Side-chain swaps in a minibinder against bleomycin resistance protein

The chemical problem is to cover a mixed surface. The site on bleomycin resistance protein combines β-strands, whose backbone offers hydrogen bonds, with hydrophobic side chains, charged groups and loops. A binder has to fit the greasy parts while finding partners for the polar groups it buries.

Target sequence: MDYQTVIPEFVVSNIEKSRHFYCDLLGFSVEYERPEEKFLFLSLEDCQLMLEEGSAEELAQLTYPFGRGVNISFGIEDVPQLHQKLLEADYPIHRPLTKREFRVGDSFIYPHEFAILDPDGYFLRFSE

Starting 70-residue minibinder: MENKPFLLVVIYYPDGSNSIRFLVKESNPEKQAEILKSIRSNLDPSEGKTLTAEGLDGEEDYFRKHKELR

Predicted starting complex, target first:
């Protein structure tokens, strides 16, 4: 497996709830797991993310939302498609789909982005 | 000089609990410093979070250290 340069790891409150969110709703794939550690290594296109369920002691010290003050940006090819899938599932959008305009030489590119919160409140941005 | 091929980066809340962790695959010290600066720049300084970084010999060290966090 080829690691990306920077791979975030989230402590989550319930690994199976997070598995459903990232894999079934967002379309991440499980690259590998360690069930005895309640650990998942996930990927979506070139993005990688690790999840681990916190111990009872860790979770007792954490409060929602987890990961406060840090957002994680995932670069994916079709941001509007993922946004539409979330709308069809009635999943709350935290920041609405936005079309940006950036000049590149003599032309422009029009990347899209939006943001959601995962089940523990981690702030996720998706952009092109 | 030998450089560690990975970094374990941990962001802590002011009470010492874990906020988020990163596995960084980069052996060049200048690039490692740039990555750390980038991670640090995304922290809200008013929140009192701290960042630690530790060089690791391999990815197996990341998972072993993770189990041994204090």
């Amino acid at each position: 497996m080829d690691y990306q340069t920077v791979i975030p790891e989230f402590v989550v409150s319930n690994i199976e709830k997070s598995r459903h969110f990232y894999c079934d709703l967002l379309g991440f794939s499980v690259e590998y797991e360690r069930p005895e550690e309640k650990f998942l290594f996930l990927s979506l296109e070139d993005c990688q993310l690790m999840l681990e369920e916190g111990s009872a002691e860790e979770l007792a010290q954490l409060t929602y939302p987890f990961g406060r003050g840090v957002n994680i940006s995932f670069g994916i090819e079709d941001v509007p498609q993922l946004h539409q899938k979330l709308l069809e599932a009635d999943y709350p959008i935290h920041r609405p789909l936005t079309k940006r305009e950036f000049r590149v030489g003599d032309s422009f590119i029009y990347p899209h982005e939006f943001a959601i919160l995962d089940p523990d409140g981690y702030f996720l941005r998706f952009s092109e | 000089m030998e450089n560690k091929p990975f970094l374990l980066v941990v962001i802590y809340y002011p009470d010492g609990s874990n906020s988020i962790r990163f596995l960084v695959k980069e052996s060049n010290p200048e690039k490692q410093a740039e990555i750390l600066k980038s991670i640090r720049s995304n922290l809200d300084p008013s929140e009192g979070k701290t960042l630690t970084a530790e060089g690791l010999d391999g990815e197996e060290d990341y998972f072993r250290k993770h189990k041994e966090l204090r």

Every structure and every change in binding described here is predicted, and none is measured. Each step makes one or more swaps in the template, meaning the best design so far, and is judged against it.

Step 1. With F63Y+K67R applied, predicted binding is reduced. Both positions lie in the binder's second helix. Phe63 rests on target Arg34, Phe39 and Met50, whereas Tyr63 trades Met50 for Tyr32. Arg67 keeps the lysine's salt bridge to target Glu37 but brings its positive charge close to target Arg34. Repulsion or altered ring packing could be responsible, and the pair is not separated. Neither swap is kept.

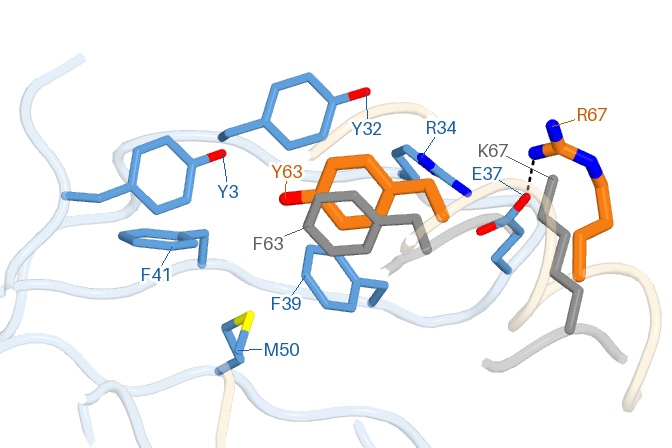
F63Y+K67R near target Tyr32, Arg34, Glu37, Phe39 and Met50, with old side chains in gray, new ones in orange and target residues in blue. In every panel, a dashed line is a polar contact in that particular model; the description keeps to bonds found in a majority of the models.

Step 2. The Y13W+I20S variant is predicted to bind far less tightly than the template. In the template, binder loop residue Tyr13 lies against target Leu62 and Arg68 and hydrogen-bonds to the backbone of Gly67 and Arg68. Ile20, on the binder's second strand, covers target Phe10, Val70 and Ile72. The variant has no reliable bound structure, so either the bulkier ring or the loss of hydrophobic cover could be at fault. Both swaps are dropped.

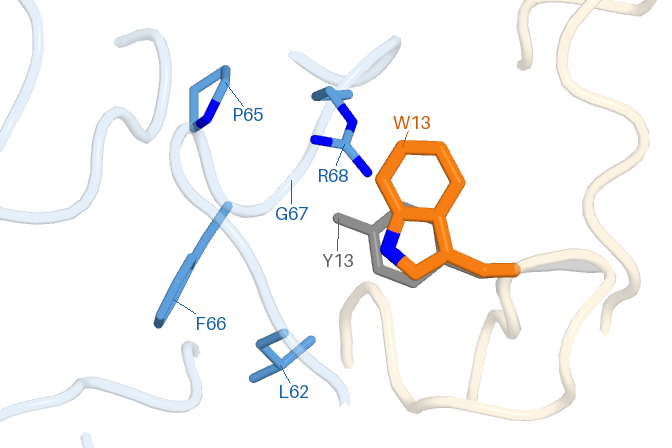
Y13W beside target Leu62, Phe66, Gly67 and Arg68.

Step 3. With S19I included, the binder is expected to track the template closely. Ser19, in a binder loop, only grazes target Gly67, Arg68 and Tyr122, and isoleucine is just as distant from Leu62 and Tyr122. Binder Tyr13 loses target Leu62, and binder Lys49 loses its hydrogen bond to the target's Arg68 backbone. Hydrophobic bulk alone seems to add nothing here, and the template stands.

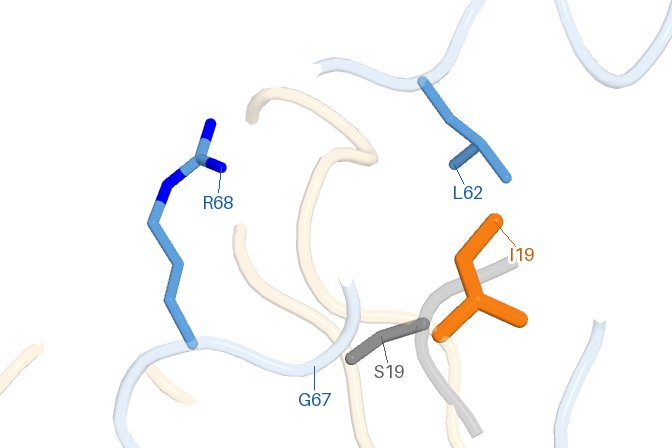
S19I near target Leu62, Gly67 and Arg68.

Step 4. The computed affinity of the Y13L variant comes out far behind the template's. No dependable pose emerges. Leucine is hydrophobic but cannot replace the tyrosine's hydrogen bonds to the target backbone at Gly67 and Arg68, which suggests that this loop wants a polar partner. Tyr13 stays.

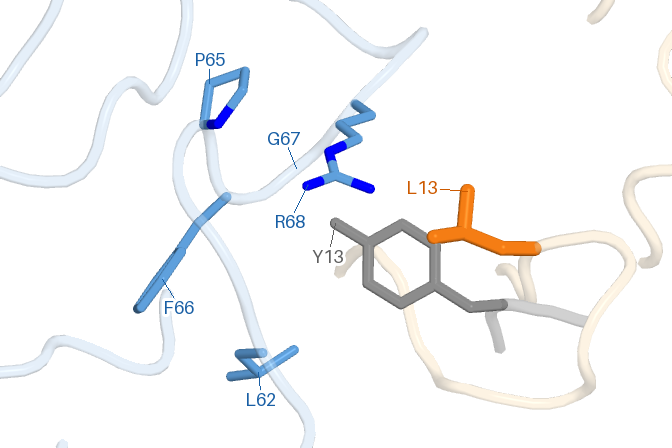
Y13L beside target Leu62, Phe66, Gly67 and Arg68.

Step 5. With K25L applied, modelled binding is reduced. Lys25, on the binder's second strand, leans on target Tyr3 and pairs its backbone with Thr5. Leucine keeps both and adds packing on Thr5 and Ile7, while binder Tyr13 slips off target Leu62. These contacts do not readily explain the decline, though a positive charge may suit the neighborhood of target Asp2. Lys25 stays.

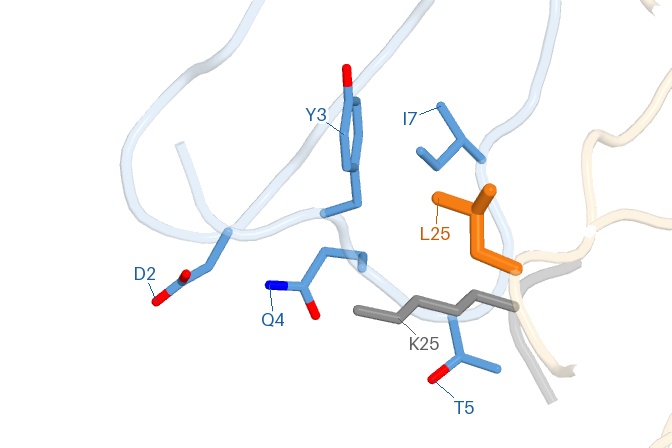
K25L alongside target Asp2, Tyr3, Thr5 and Ile7.

Step 6. Taken alone, S19T is predicted to make binding far tighter. Where serine hardly reached the target, Thr19 pairs its backbone with target Val11, packs against Val11, Leu62 and Tyr122, and hydrogen-bonds to Tyr122 through both backbone and side chain. Binder Leu43 and Lys49 also settle onto target Val70, and binder Asp44 onto Gly69. Some contacts go, including the salt bridge from binder Arg21 to target Glu9.

Threonine plausibly succeeds by combining a strand-favoring β-branch with a hydroxyl, while serine and isoleucine each offer only one of these. This variant becomes the template.

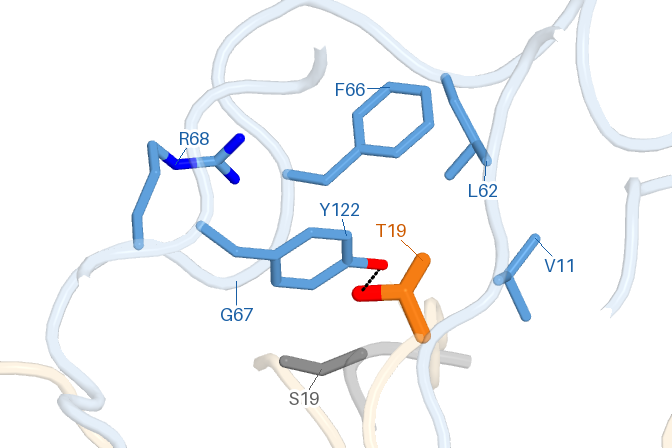
S19T among target Val11, Leu62, Gly67, Arg68 and Tyr122.

Step 7. With Y13Q included, the binder is expected to perform about as well as the template. Gln13 gives up the ring's packing on target Gly67 and Arg68 and the hydrogen bond to Gly67, but still bonds to the Arg68 backbone. Binder Thr19 picks up the Gly67 bond. Set beside leucine, this suggests that hydrogen bonding matters more than aromaticity, although the template has changed in between. The swap is not adopted here.

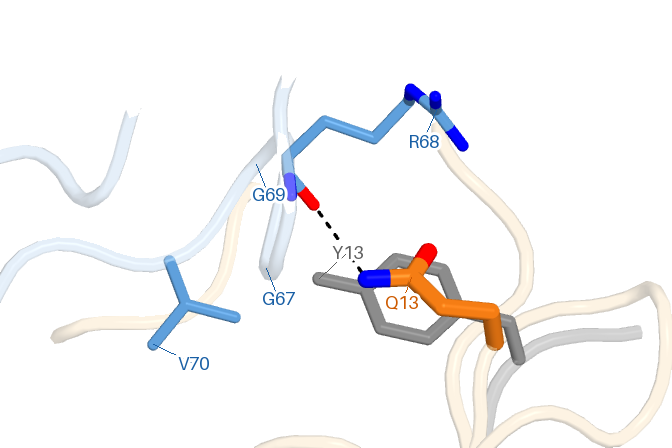
Y13Q next to target Gly67, Arg68, Gly69 and Val70.

Step 8. The predicted affinity of the E59I variant falls far behind the template's. At this position in the binder's second helix, both glutamate and isoleucine rest on target Tyr3. The losses appear elsewhere, as binder Thr19 lets go of target Val11 and Leu62. A β-branched residue may sit poorly in the helix and shift the binder, but the local contacts give no explanation. Glu59 stays.

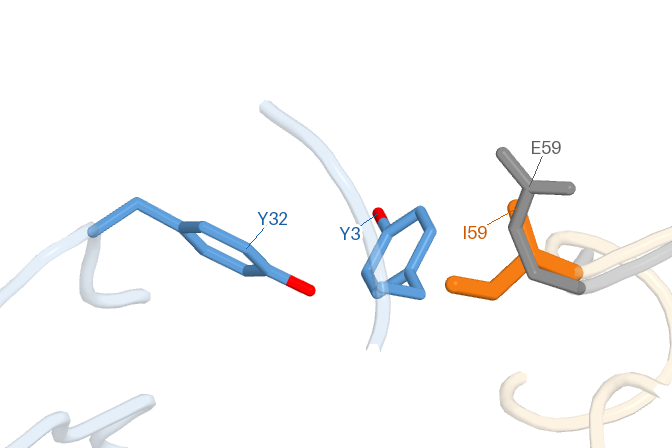
E59I near target Tyr3 and Tyr32.

Step 9. With F63L applied, computed binding is greatly reduced. Leu63 reaches only target Arg34, leaving Phe39 and Met50 behind. Binder Leu43, Asp44 and Lys49 also lift off target Gly69 and Val70, and new contacts with target Tyr3 and Gly67 do not compensate. The flat phenyl ring probably spans this patch in a way that leucine cannot. Phe63 stays.

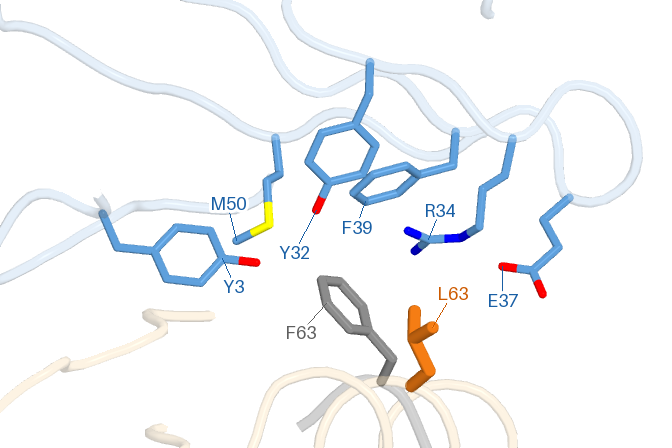
F63L facing target Arg34, Phe39 and Met50.

Step 10. The S46K+K49P variant is predicted to bind more tightly than the template. Both swaps lie in the loop after the binder's first helix. Position 46 has no lasting target contact before or after. Lys49 touches target Gly69 and Val70, whereas proline touches only Val70, and binder Glu47 now lies against target Arg68. Proline may stiffen the loop, or the new lysine may contribute, but neither is tested alone. Both enter the template.

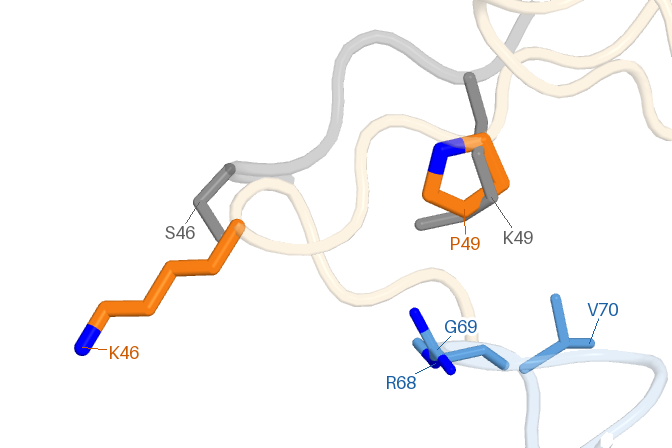
S46K+K49P near target Arg68, Gly69 and Val70.

Step 11. With N42S included, expected binding stays close to the template's. Asn42, in the binder's first helix, packs on target Asn71 and shares a backbone hydrogen bond with it. Serine merely brushes target Gly69, Val70 and Asn71, so the asparagine's contacts seem dispensable. The template is unchanged.

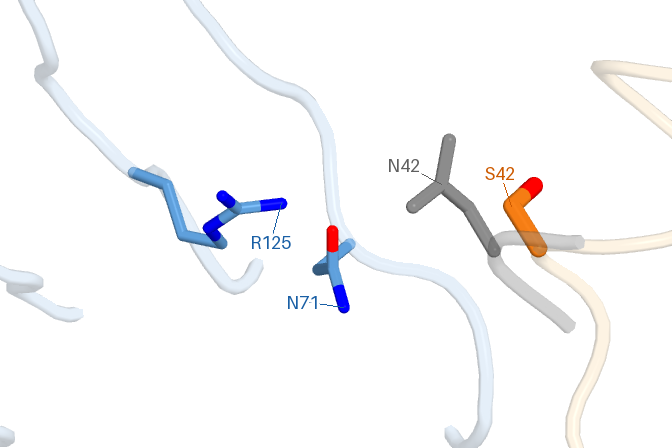
N42S near target Asn71 and Arg125.

Step 12. The modelled affinity of the Y13Q+G58S variant comes out ahead of the template's. Gln13 again keeps only the hydrogen bond to the target's Arg68 backbone. Binder loop position 58 makes no stable target contact as glycine or serine, and binder Pro49 gains target Gly69. Y13Q alone was neutral on an earlier template, so the gain might come from Ser58 steadying the binder, from the pair, or from the altered background. Both swaps are carried forward.

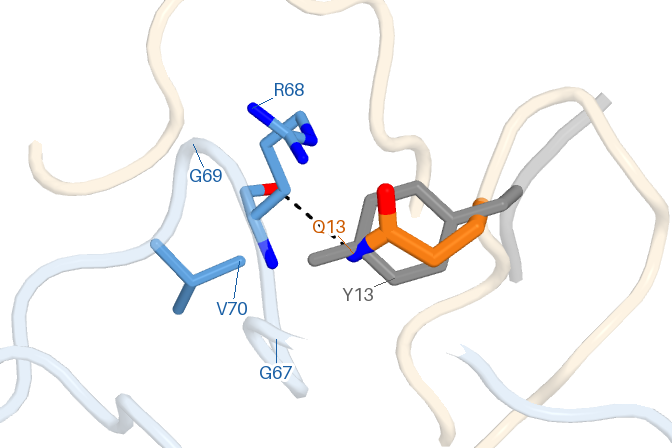
The Y13Q swap beside target Gly67, Arg68, Gly69 and Val70.

Step 13. With E47L applied, predicted binding is maintained. Binder loop residue Glu47 lies on target Arg68 and Gly69, and leucine retains only Gly69. Neither the negative charge nor the Arg68 contact appears essential. Without a gain, Glu47 stays.

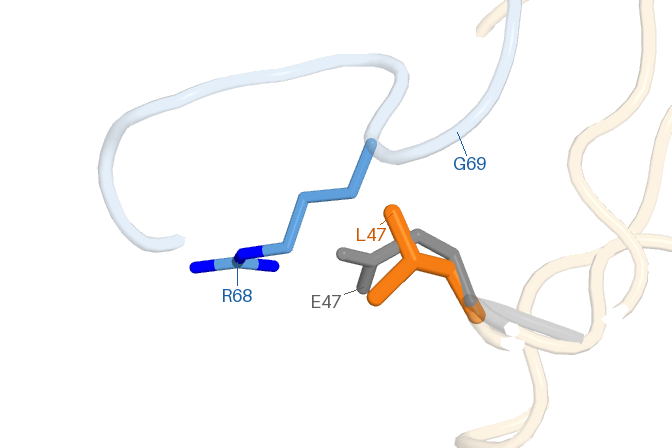
E47L beside target Arg68 and Gly69.

Step 14. Taken alone, the S17T variant is expected to bind about as tightly as the template. The added methyl in this binder loop turns a glancing approach to target Leu62 into packing, and binder Gln13 now rests on target Arg68. These additions are apparently too minor to matter, and the swap is left out.

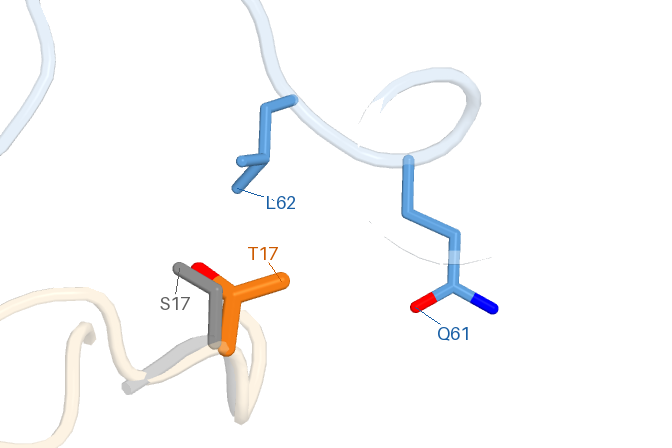
S17T near target Gln61 and Leu62.

Step 15. With F22Y included, the binder tracks the template closely in the prediction. Phe22, on the binder's second strand, covers target Val6, Pro8 and Ile72. Tyrosine keeps Val6 and Pro8 but loses Ile72. The shared ring probably does most of the work, with the hydroxyl merely tolerated. Phe22 stays.

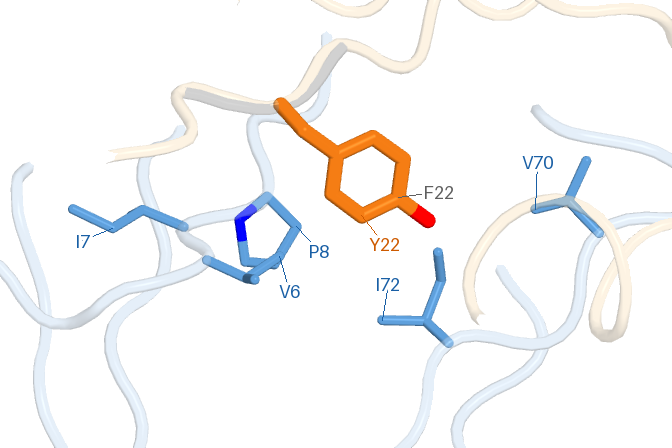
F22Y against target Val6, Pro8 and Ile72.

Step 16. The computed affinity of the V10A+S17T variant comes out even with the template's. Position 10, on the binder's first strand, has no consistent target contact as valine or alanine. Thr17 again packs on target Leu62, and binder Gln13 on Arg68. Since S17T alone was neutral, trimming the valine seems neutral too. Neither is kept.

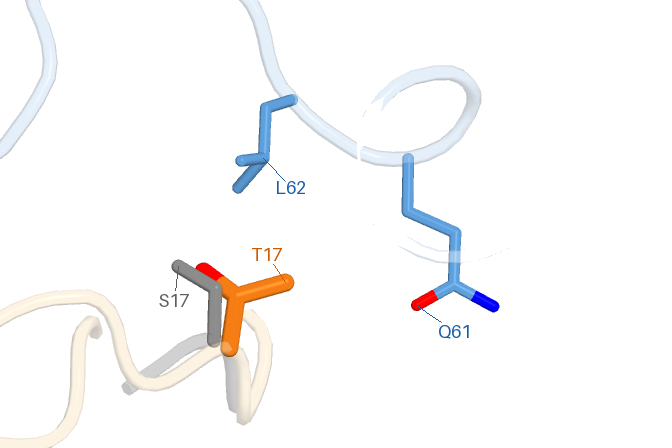
The S17T swap next to target Gln61 and Leu62.

Step 17. With F6M applied, modelled binding holds level. This residue of the binder's first strand does not engage the target in either form, so a flexible chain can apparently replace the ring without disturbing the interface. The template stands.

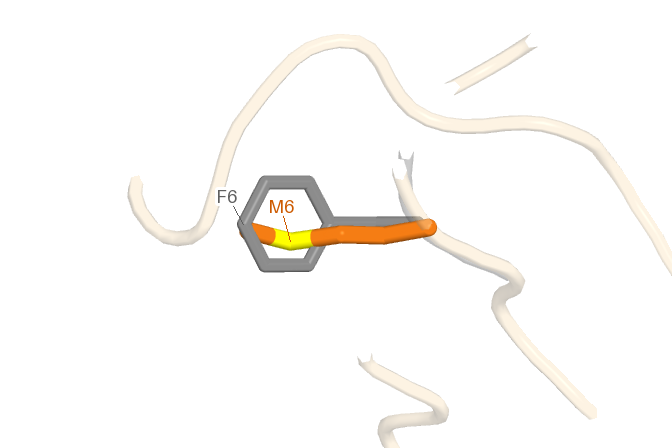
F6M, with no target residue close enough to be drawn.

Step 18. The I20K variant is predicted to bind far less tightly than the template. Binder Ile20 sits against target Phe10, Gly67, Val70 and Tyr122, and with lysine no trustworthy complex forms. Burying a charge in this largely hydrophobic patch is the likely cost. That fits the collapse with serine in step 2, though that variant carried a second swap. Ile20 stays.

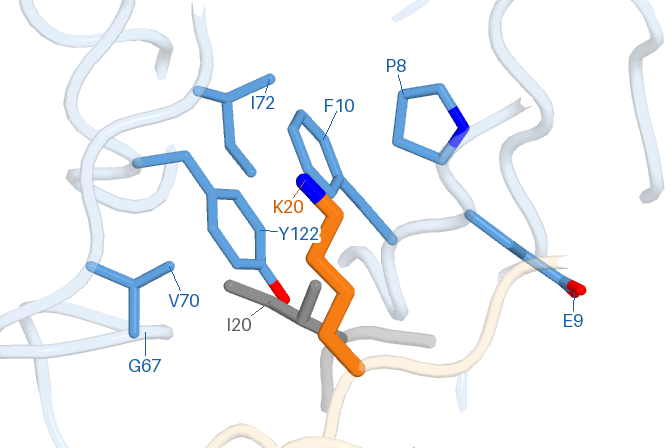
I20K, laid onto the earlier design's pose, among target Phe10, Gly67, Val70, Ile72 and Tyr122.

Step 19. With Y12F+F22Y included, expected binding matches the template's. Position 12, on the binder's first strand, stays clear of steady target contact with or without its hydroxyl. Tyr22 again holds target Val6 and Pro8 and loses Ile72, as it did alone. Neither swap is kept.

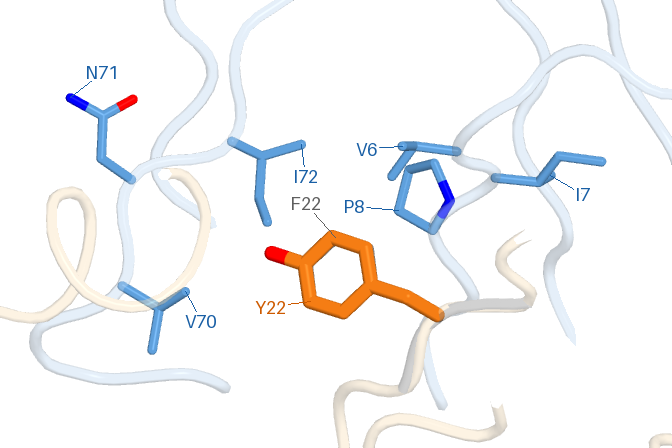
The F22Y swap near target Val6, Pro8 and Ile72.

The best design overall is the template from step 12, carrying Y13Q+S19T+S46K+K49P+G58S. It is predicted to bind far better than the start, with a confidently modelled interface.

Final sequence: MENKPFLLVVIYQPDGSNTIRFLVKESNPEKQAEILKSIRSNLDPKEGPTLTAEGLDSEEDYFRKHKELR

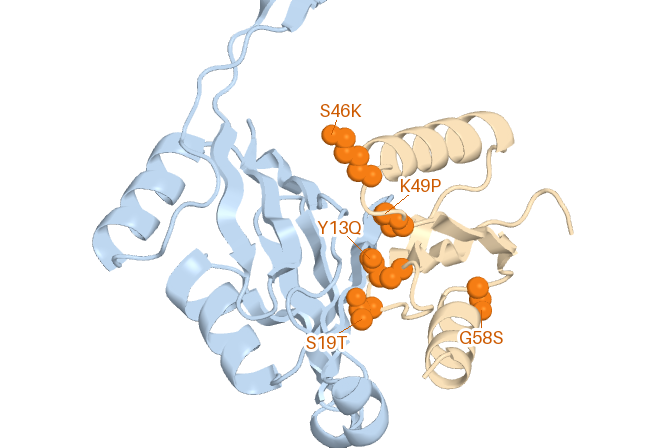
The whole final complex, with the target in pale blue, the binder in pale orange and side chains that differ from the start as orange spheres.

For this target, the predictions favor a binder strand that pairs edge to edge with the target's own, using the backbones of binder residues 19, 21, 23 and 25 against target Val11, Glu9, Ile7 and Thr5. Along it they favor threonine at 19, bonding to target Tyr122, hydrophobic isoleucine at 20 over target Phe10 and Val70, and an aromatic ring at 22 over target Val6 and Pro8. Lysine is preferred to leucine at 25, and in the final model forms a salt bridge with target Asp2. Binder position 13 appears to need a hydrogen-bond donor for the target's Arg68 backbone, a role filled by glutamine or tyrosine.

In the binder's second helix, the predictions favor phenylalanine at 63 across target Arg34, Phe39 and Met50, and glutamate over isoleucine at 59. Binder Tyr62 and His66 hydrogen-bond to target Glu9, though neither is varied, and binder Lys67 pairs with target Glu37. Lys46 with Pro49, and Ser58 with Gln13, are supported only as pairs. The modelled results argue against a charge at binder position 20, against leucine at 13 or 63, and against combining Tyr63 with Arg67. They also suggest that extra hydrophobic contact earns little by itself, while the largest predicted gain comes where packing and hydrogen bonding arrive together.